# Tuning a minibinder against a winged helix-turn-helix regulator

A histidine near the start of a helix is the landmark of this site, with a loop on one side of it and a patch of methionine and valine on the other. It belongs to the target, a winged helix-turn-helix transcriptional regulator from Bacillaceae. Every structure and binding outcome here came from computation rather than experiment.

Target sequence: MAHPYENMNKYWTDIYYHLHYEHKEKLTHQTIRILQHIEKTSQTGINELAEKMDVSQNTASEHVKRLMTKKYVRKQRDVVDERKVILTLTELGQEVLYRNTSLDEEKLQAIMEKLEERDQKKILEGLQLLSEAVQHVRPN

Starting binder, 87 residues: HLSRDGLKDIAMLLYEATLSIRFGYAGYPGEPITDEEVRERMREAEKLFDRYNAPEELKRRIMEALRRKDSEELRRIYLEVRRRLRQ

The two are predicted to dock like this:
């Protein structure tokens, strides 16, 4: 029942709350998952996206149309089956995904530079240790 | 009676609404969902209800929970819908 690491979650959320990029447009959780899937999967089709998101193909297609209108995603027809759509992120889509999932490195640098070098080193070493430790945990 | 596609689409709407109310949008932890954003989700819900001819009781529960930003009720409905998908 004790959760000795609850403070770590508070620290993560505080850090992200203060240091995330300034966002011009909010993304739904569903949108982030769609963009991540397209980024990480070669030859993403609408059928695969509907399956991944567990939604109808019609709803997946509607999501794709909205993302194309926002210029985050482009589609091409498959060379072998021209009825099949292949999805890729645009440069803008990659940038928006990164900004919505990462700390603003300029803000992070500004805060770190206010700390003494020994404290900067402690933070970096601590995060590196944790980052290395989680490599054995399966993602998903 | 909802089709499997109707159940899937409604479940995803409920999932996103629950997360948005509890935790805000992705990338914006702690920023509360606005009333306008709730109304947008309600319009999306009505579109799905019409497309799939959703039962009136389900529509009332979902719309009331959205208006009240009641994430606990939205999650309960979500779990009920997911159970039907497993059948």

In the starting model, that histidine, H29, met E16 and L19 from the binder's first helix. Earlier in the same helix, binder residues D5, K8, D9 and M12 lay along the target's M53 to T59 stretch. The following binder loop ran beside the target's H23 to T28. Each trial was compared with the parent sequence, meaning the best design up to that point.

## 1. M12F

With M12F, predicted binding to the target improved. The methionine, in the binder's first helix, had rested against the target's Q30, M53 and V55. Phenylalanine kept those neighbours and also reached H63, while the binder's E16 settled against Q30. The broad, rigid ring probably filled this partly hydrophobic hollow more completely. The edit entered the parent sequence.

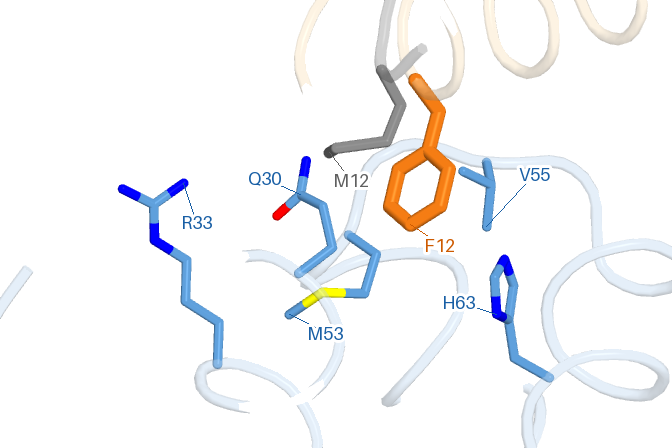
M12F beside target residues Q30, R33, M53, V55 and H63, with the old side chain gray, the new one orange and the target's residues blue. In every panel, a dashed line is a polar contact in that particular model; the description keeps to bonds found in a majority of the models.

## 2. R51N

For the R51N variant, computed binding was on par with that of the parent sequence. The arginine, in the binder's second helix, had formed a salt bridge with the target's E62, whereas the short, neutral asparagine found no lasting partner. The bridge apparently contributed little, as is common where water competes for both charges. R51 stayed.

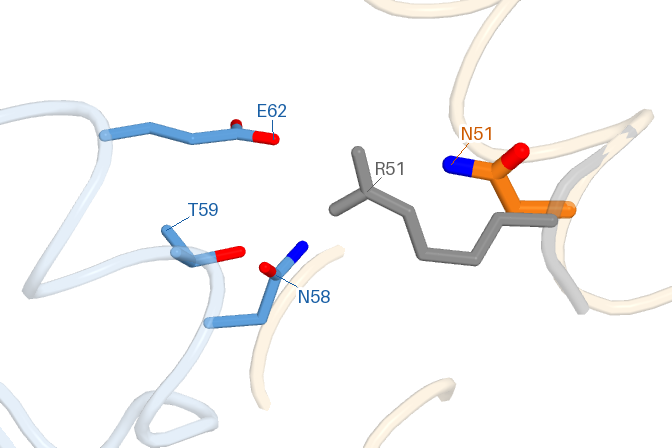
R51N with target residues N58, T59 and E62.

## 3. L19Y

The L19Y mutant showed diminished binding in the prediction. Tyrosine still lay against the target's H29, as leucine had, but the binder's E16 and A26 no longer packed there, and its G24 backbone lost a hydrogen bond to the histidine. The larger ring seems to have crowded the other groups around H29. Leucine was kept.

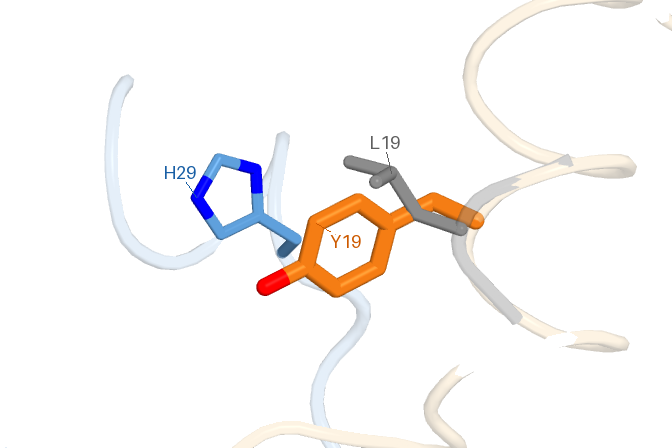
L19Y with target residue H29.

## 4. E16R

Modeling suggested that, upon E16R, the binder lost much of its affinity. The glutamate had packed against the target's T28, H29 and Q30, hydrogen-bonding to the H29 side chain and the backbone of H29 and Q30. With arginine, the complex could not be placed reliably. Backbone NH groups at the start of a helix welcome a carboxylate, so a long, positive hydrogen-bond donor was probably a poor match. The edit was dropped.

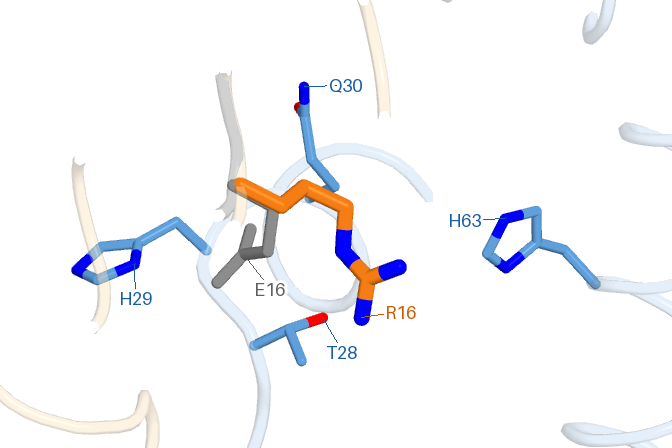
E16R laid onto the earlier design's pose, with target residues T28, H29, Q30 and H63.

## 5. F12L

After F12L, the modelled interface was far less stable. The phenylalanine's contacts with the target's Q30, M53, V55 and H63 gave way to an uncertain binding arrangement. Since methionine had served here too, hydrophobicity alone seemed insufficient: the shorter, branched leucine may have lacked the reach or shape for the hollow. F12 remained.

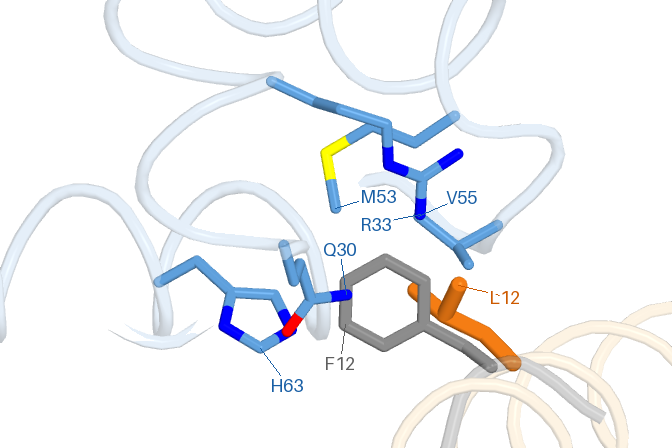
F12L with target residues Q30, R33, M53, V55 and H63.

## 6. L19F

Variant L19F had lower predicted affinity than the parent sequence. The ring stayed against the target's H29, but the binder's E16 lost its hydrogen bonds to the H29 and Q30 backbone, and its G24 again let go of H29. Because phenylalanine and tyrosine both fared worse, the likely trouble was aromatic bulk rather than the hydroxyl. The edit was set aside.

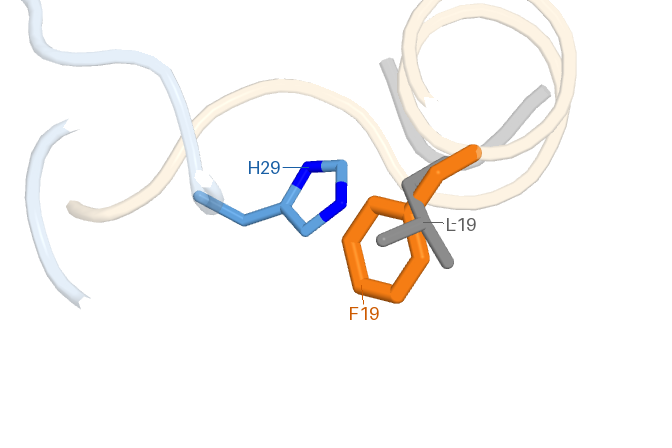
L19F with target residue H29.

## 7. Y28F

If Y28F were made, binding would probably be unaffected. In the parent model, this binder loop tyrosine hydrogen-bonded to the backbone of the target's H23 and E25 and lay against H23, E25 and K26. Phenylalanine retained only the packing on H23, suggesting that the hydroxyl's bonds were worth little more than bonds to water. The parent sequence was unchanged.

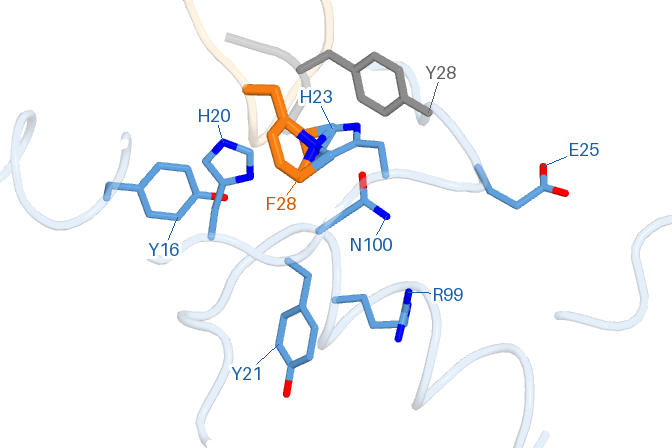
Y28F with target residues Y16, H20, Y21, H23, E25, R99 and N100.

## 8. Y15F

The Y15F variant was predicted to bind about as well as the parent sequence. Tyrosine, on the binder's first helix, had only grazed the target's Q30. Phenylalanine sat more firmly against it, but the binder's F12 lost touch with the target's M53, perhaps offsetting any gain. The edit was not retained.

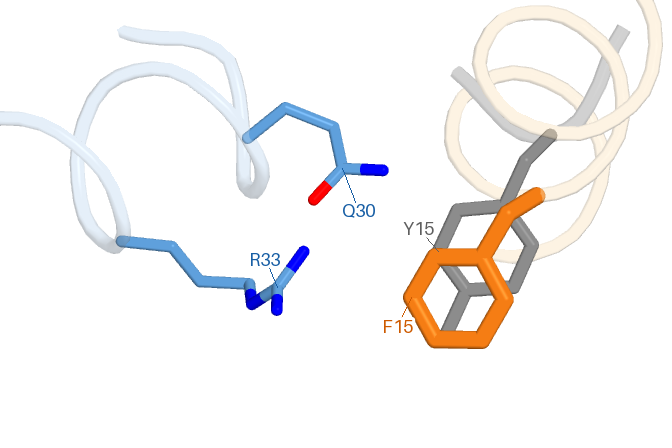
Y15F with target residues Q30 and R33.

## 9. Y15E

In the Y15E mutant, computed binding was enhanced. Glutamate replaced the tyrosine's glancing contact with a hydrogen bond to the target's Q30. A carboxylate can accept a bond from a glutamine amide, which plausibly suited this spot better than either aromatic ring. Y15E joined M12F in the parent sequence.

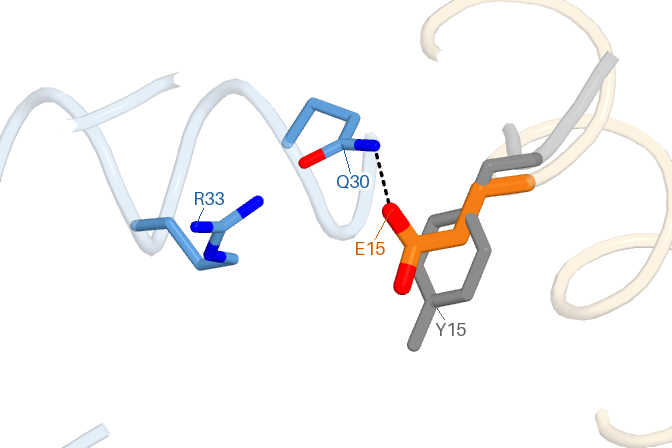
Y15E with target residues Q30 and R33.

## 10. E16H

Modeling indicated that, with E16H, the binder lost affinity. Histidine hydrogen-bonded to and packed against the target's T28 and Q30, but reproduced none of the glutamate's contacts with H29. The binder's L19 also left H29, and its P29 left the target's Y16 and H20, although its E31 gained packing on K26. Together with the arginine result, this pointed to a preference for a carboxylate at position 16. Glutamate stayed.

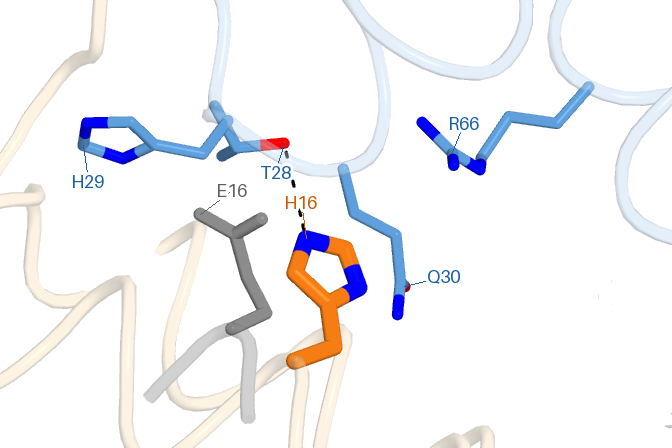
E16H with target residues T28, H29, Q30 and R66.

## 11. R41F

The interface after R41F was, in the model, about as stable as before. This arginine in the binder's second helix had only brushed the target's T28, and phenylalanine made no consistent contact. The position was probably too peripheral for a hydrophobic ring to help, and the edit was not adopted.

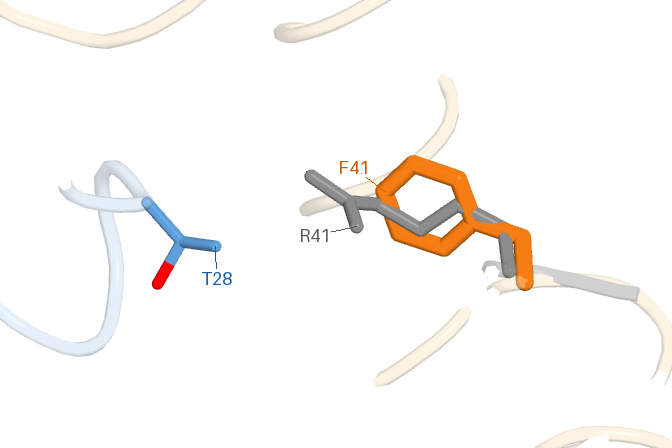
R41F with target residue T28.

## 12. A26T

Variant A26T matched the parent sequence in predicted affinity. Threonine kept this binder loop residue's backbone hydrogen bond to the backbone of the target's L27. It lacked the alanine's packing against H29 and I32, and the binder's Y28 came away from the target's H23. The main-chain pairing may therefore have mattered more than the side chain. A26 was retained.

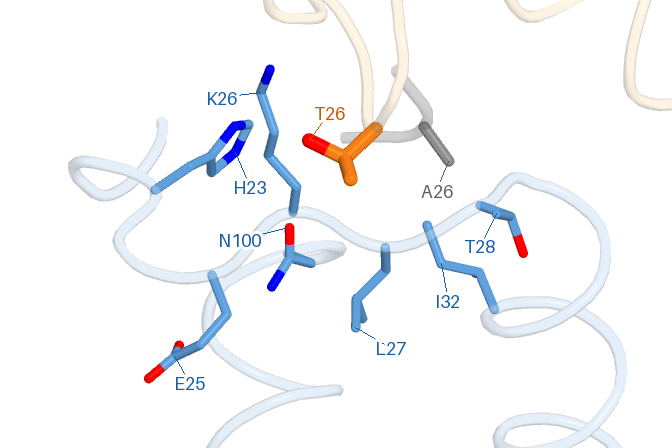
A26T with target residues H23, E25, K26, L27, T28, I32 and N100.

## 13. L19M

Were L19M introduced, binding would be expected to stay much the same. Methionine lay against the target's H29 as leucine had, without disturbing the surrounding contacts. A slim, flexible chain could apparently adapt where the aromatic rings could not. With no gain, leucine remained.

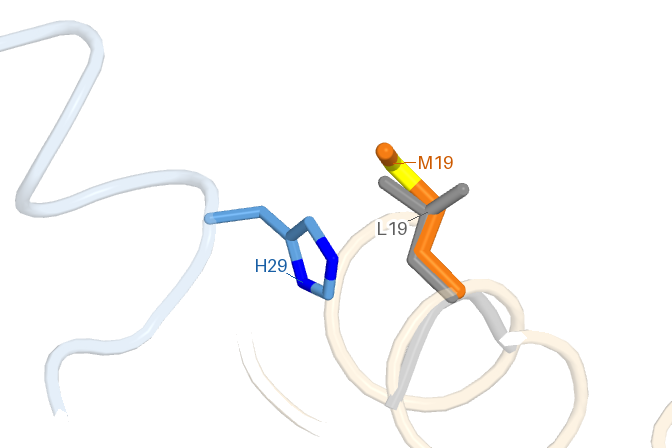
L19M with target residue H29.

## 14. K8R

For K8R, computed binding was level with that of the parent sequence. Like lysine, arginine reached from the binder's first helix to lie along the target's D54 and V55 and form a salt bridge with D54. Either long, positive side chain seemed adequate, and K8 was kept.

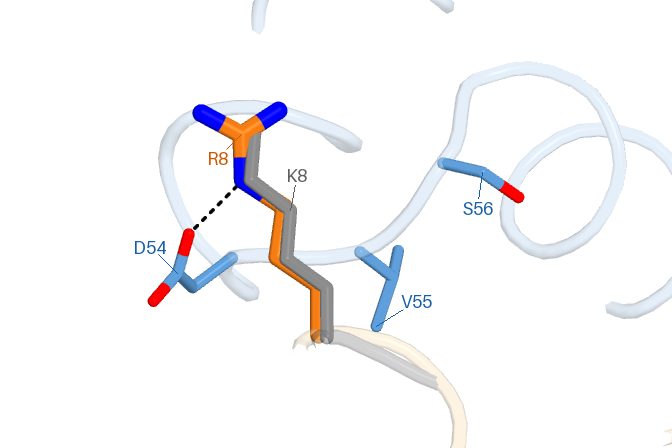
K8R with target residues D54, V55 and S56.

## 15. F12K

The F12K mutant had sharply diminished binding in the prediction. Lysine touched the target's V55 and hydrogen-bonded to the M53 backbone, but gave up the phenylalanine's contacts with Q30 and H63. The binder also lost the K8 salt bridge to D54, the E15 bond to Q30 and the P29 packing on H20, while its R51 gained a bond to the target's T59. A charged tip was probably costly in a hollow that had accommodated methionine and phenylalanine. The edit was discarded.

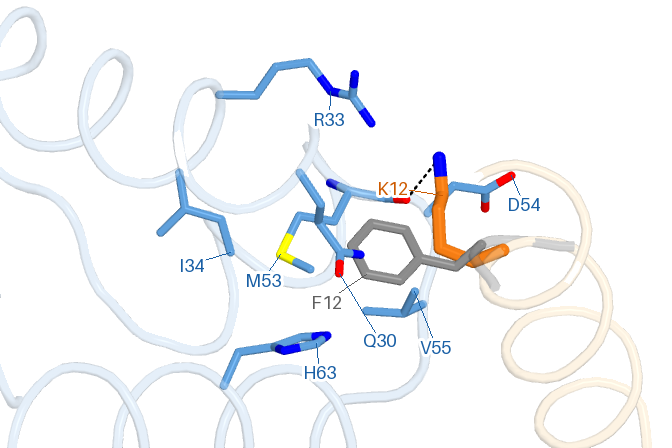
F12K with target residues Q30, R33, I34, M53, D54, V55 and H63.

## 16. Y25L

Modeling suggested that, upon Y25L, the binder retained its affinity. In the binder loop, leucine kept the tyrosine's packing on the target's K26 and added T28. Elsewhere, the binder's P29 left the target's H20, and its K47 came near the target's similarly charged R66. These small shifts may have cancelled, and tyrosine stayed.

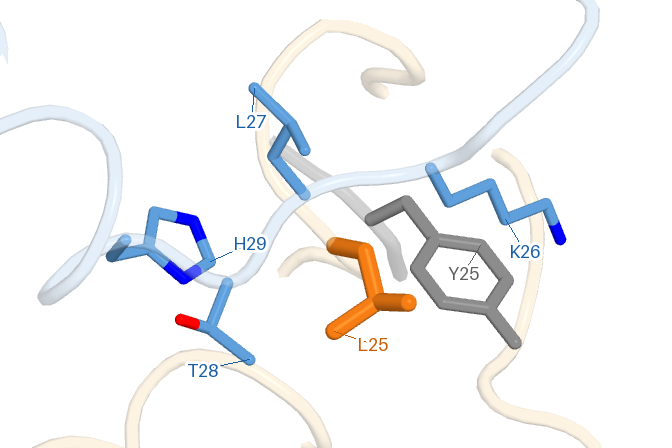
Y25L with target residues K26, L27, T28 and H29.

## 17. Y28K

After Y28K, the predicted interface was more stable. Here the parent's tyrosine had lain against the target's H23 and K26. Lysine packed on H23 and hydrogen-bonded to its backbone, while the binder's E31 lost its salt bridge to K26. An ammonium group suits a backbone carbonyl, but tyrosine had made a similar bond in earlier models, so the contacts did not fully explain the gain. The edit was carried forward.

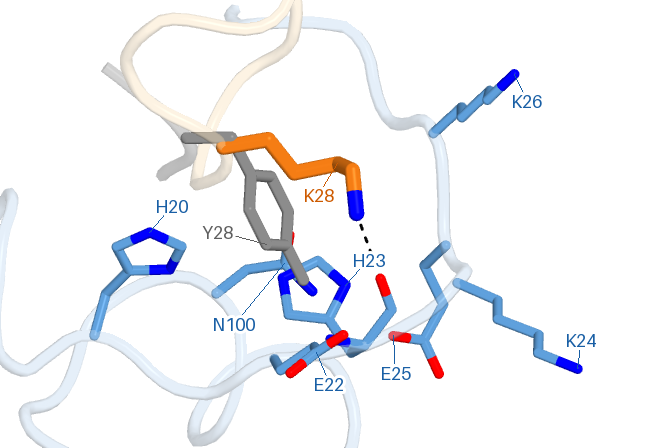
Y28K with target residues H20, E22, H23, K24, E25, K26 and N100.

## What the target wants

The best design was M12F+Y15E+Y28K. It was predicted to bind far better than the starting binder, with a confidently modelled interface.

Final binder: HLSRDGLKDIAFLLEEATLSIRFGYAGKPGEPITDEEVRERMREAEKLFDRYNAPEELKRRIMEALRRKDSEELRRIYLEVRRRLRQ

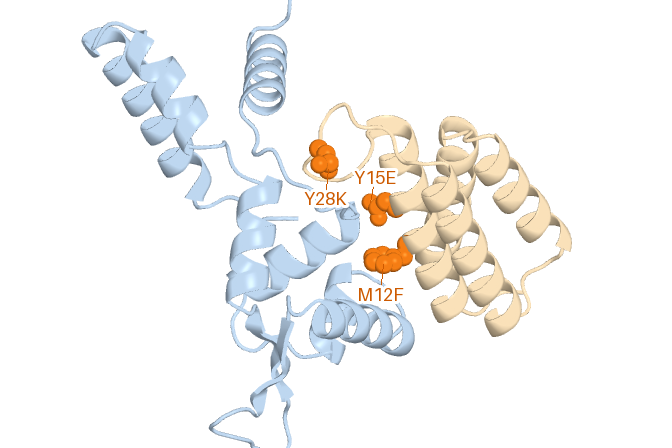
The whole final complex, with the target pale blue, the binder pale orange and the side chains that differ from the start as orange spheres.

The predictions favored an interface carried by binder positions 12 and 16. At 12, phenylalanine best suited the hollow formed by the target's Q30, M53, V55 and H63, with methionine second. At 16, glutamate was preferred against the target's H29 and Q30 backbone. Binder position 19 needed a modest aliphatic side chain, leucine or methionine, beside the target's H29.

Around this core, the models favored glutamate at binder position 15, although its bond to the target's Q30 was not evident in the final model, and lysine at 28, beside the target's H23. Either lysine or arginine served at 8, opposite the target's D54. Binder positions 25, 26, 41 and 51 tolerated the substitutions tried, while contacts such as those of the binder's D9 with the target's S56 and T59 persisted but went untested.

The choices to avoid, by these predictions, were leucine or lysine at binder position 12, arginine or histidine at 16, and aromatic rings at 19.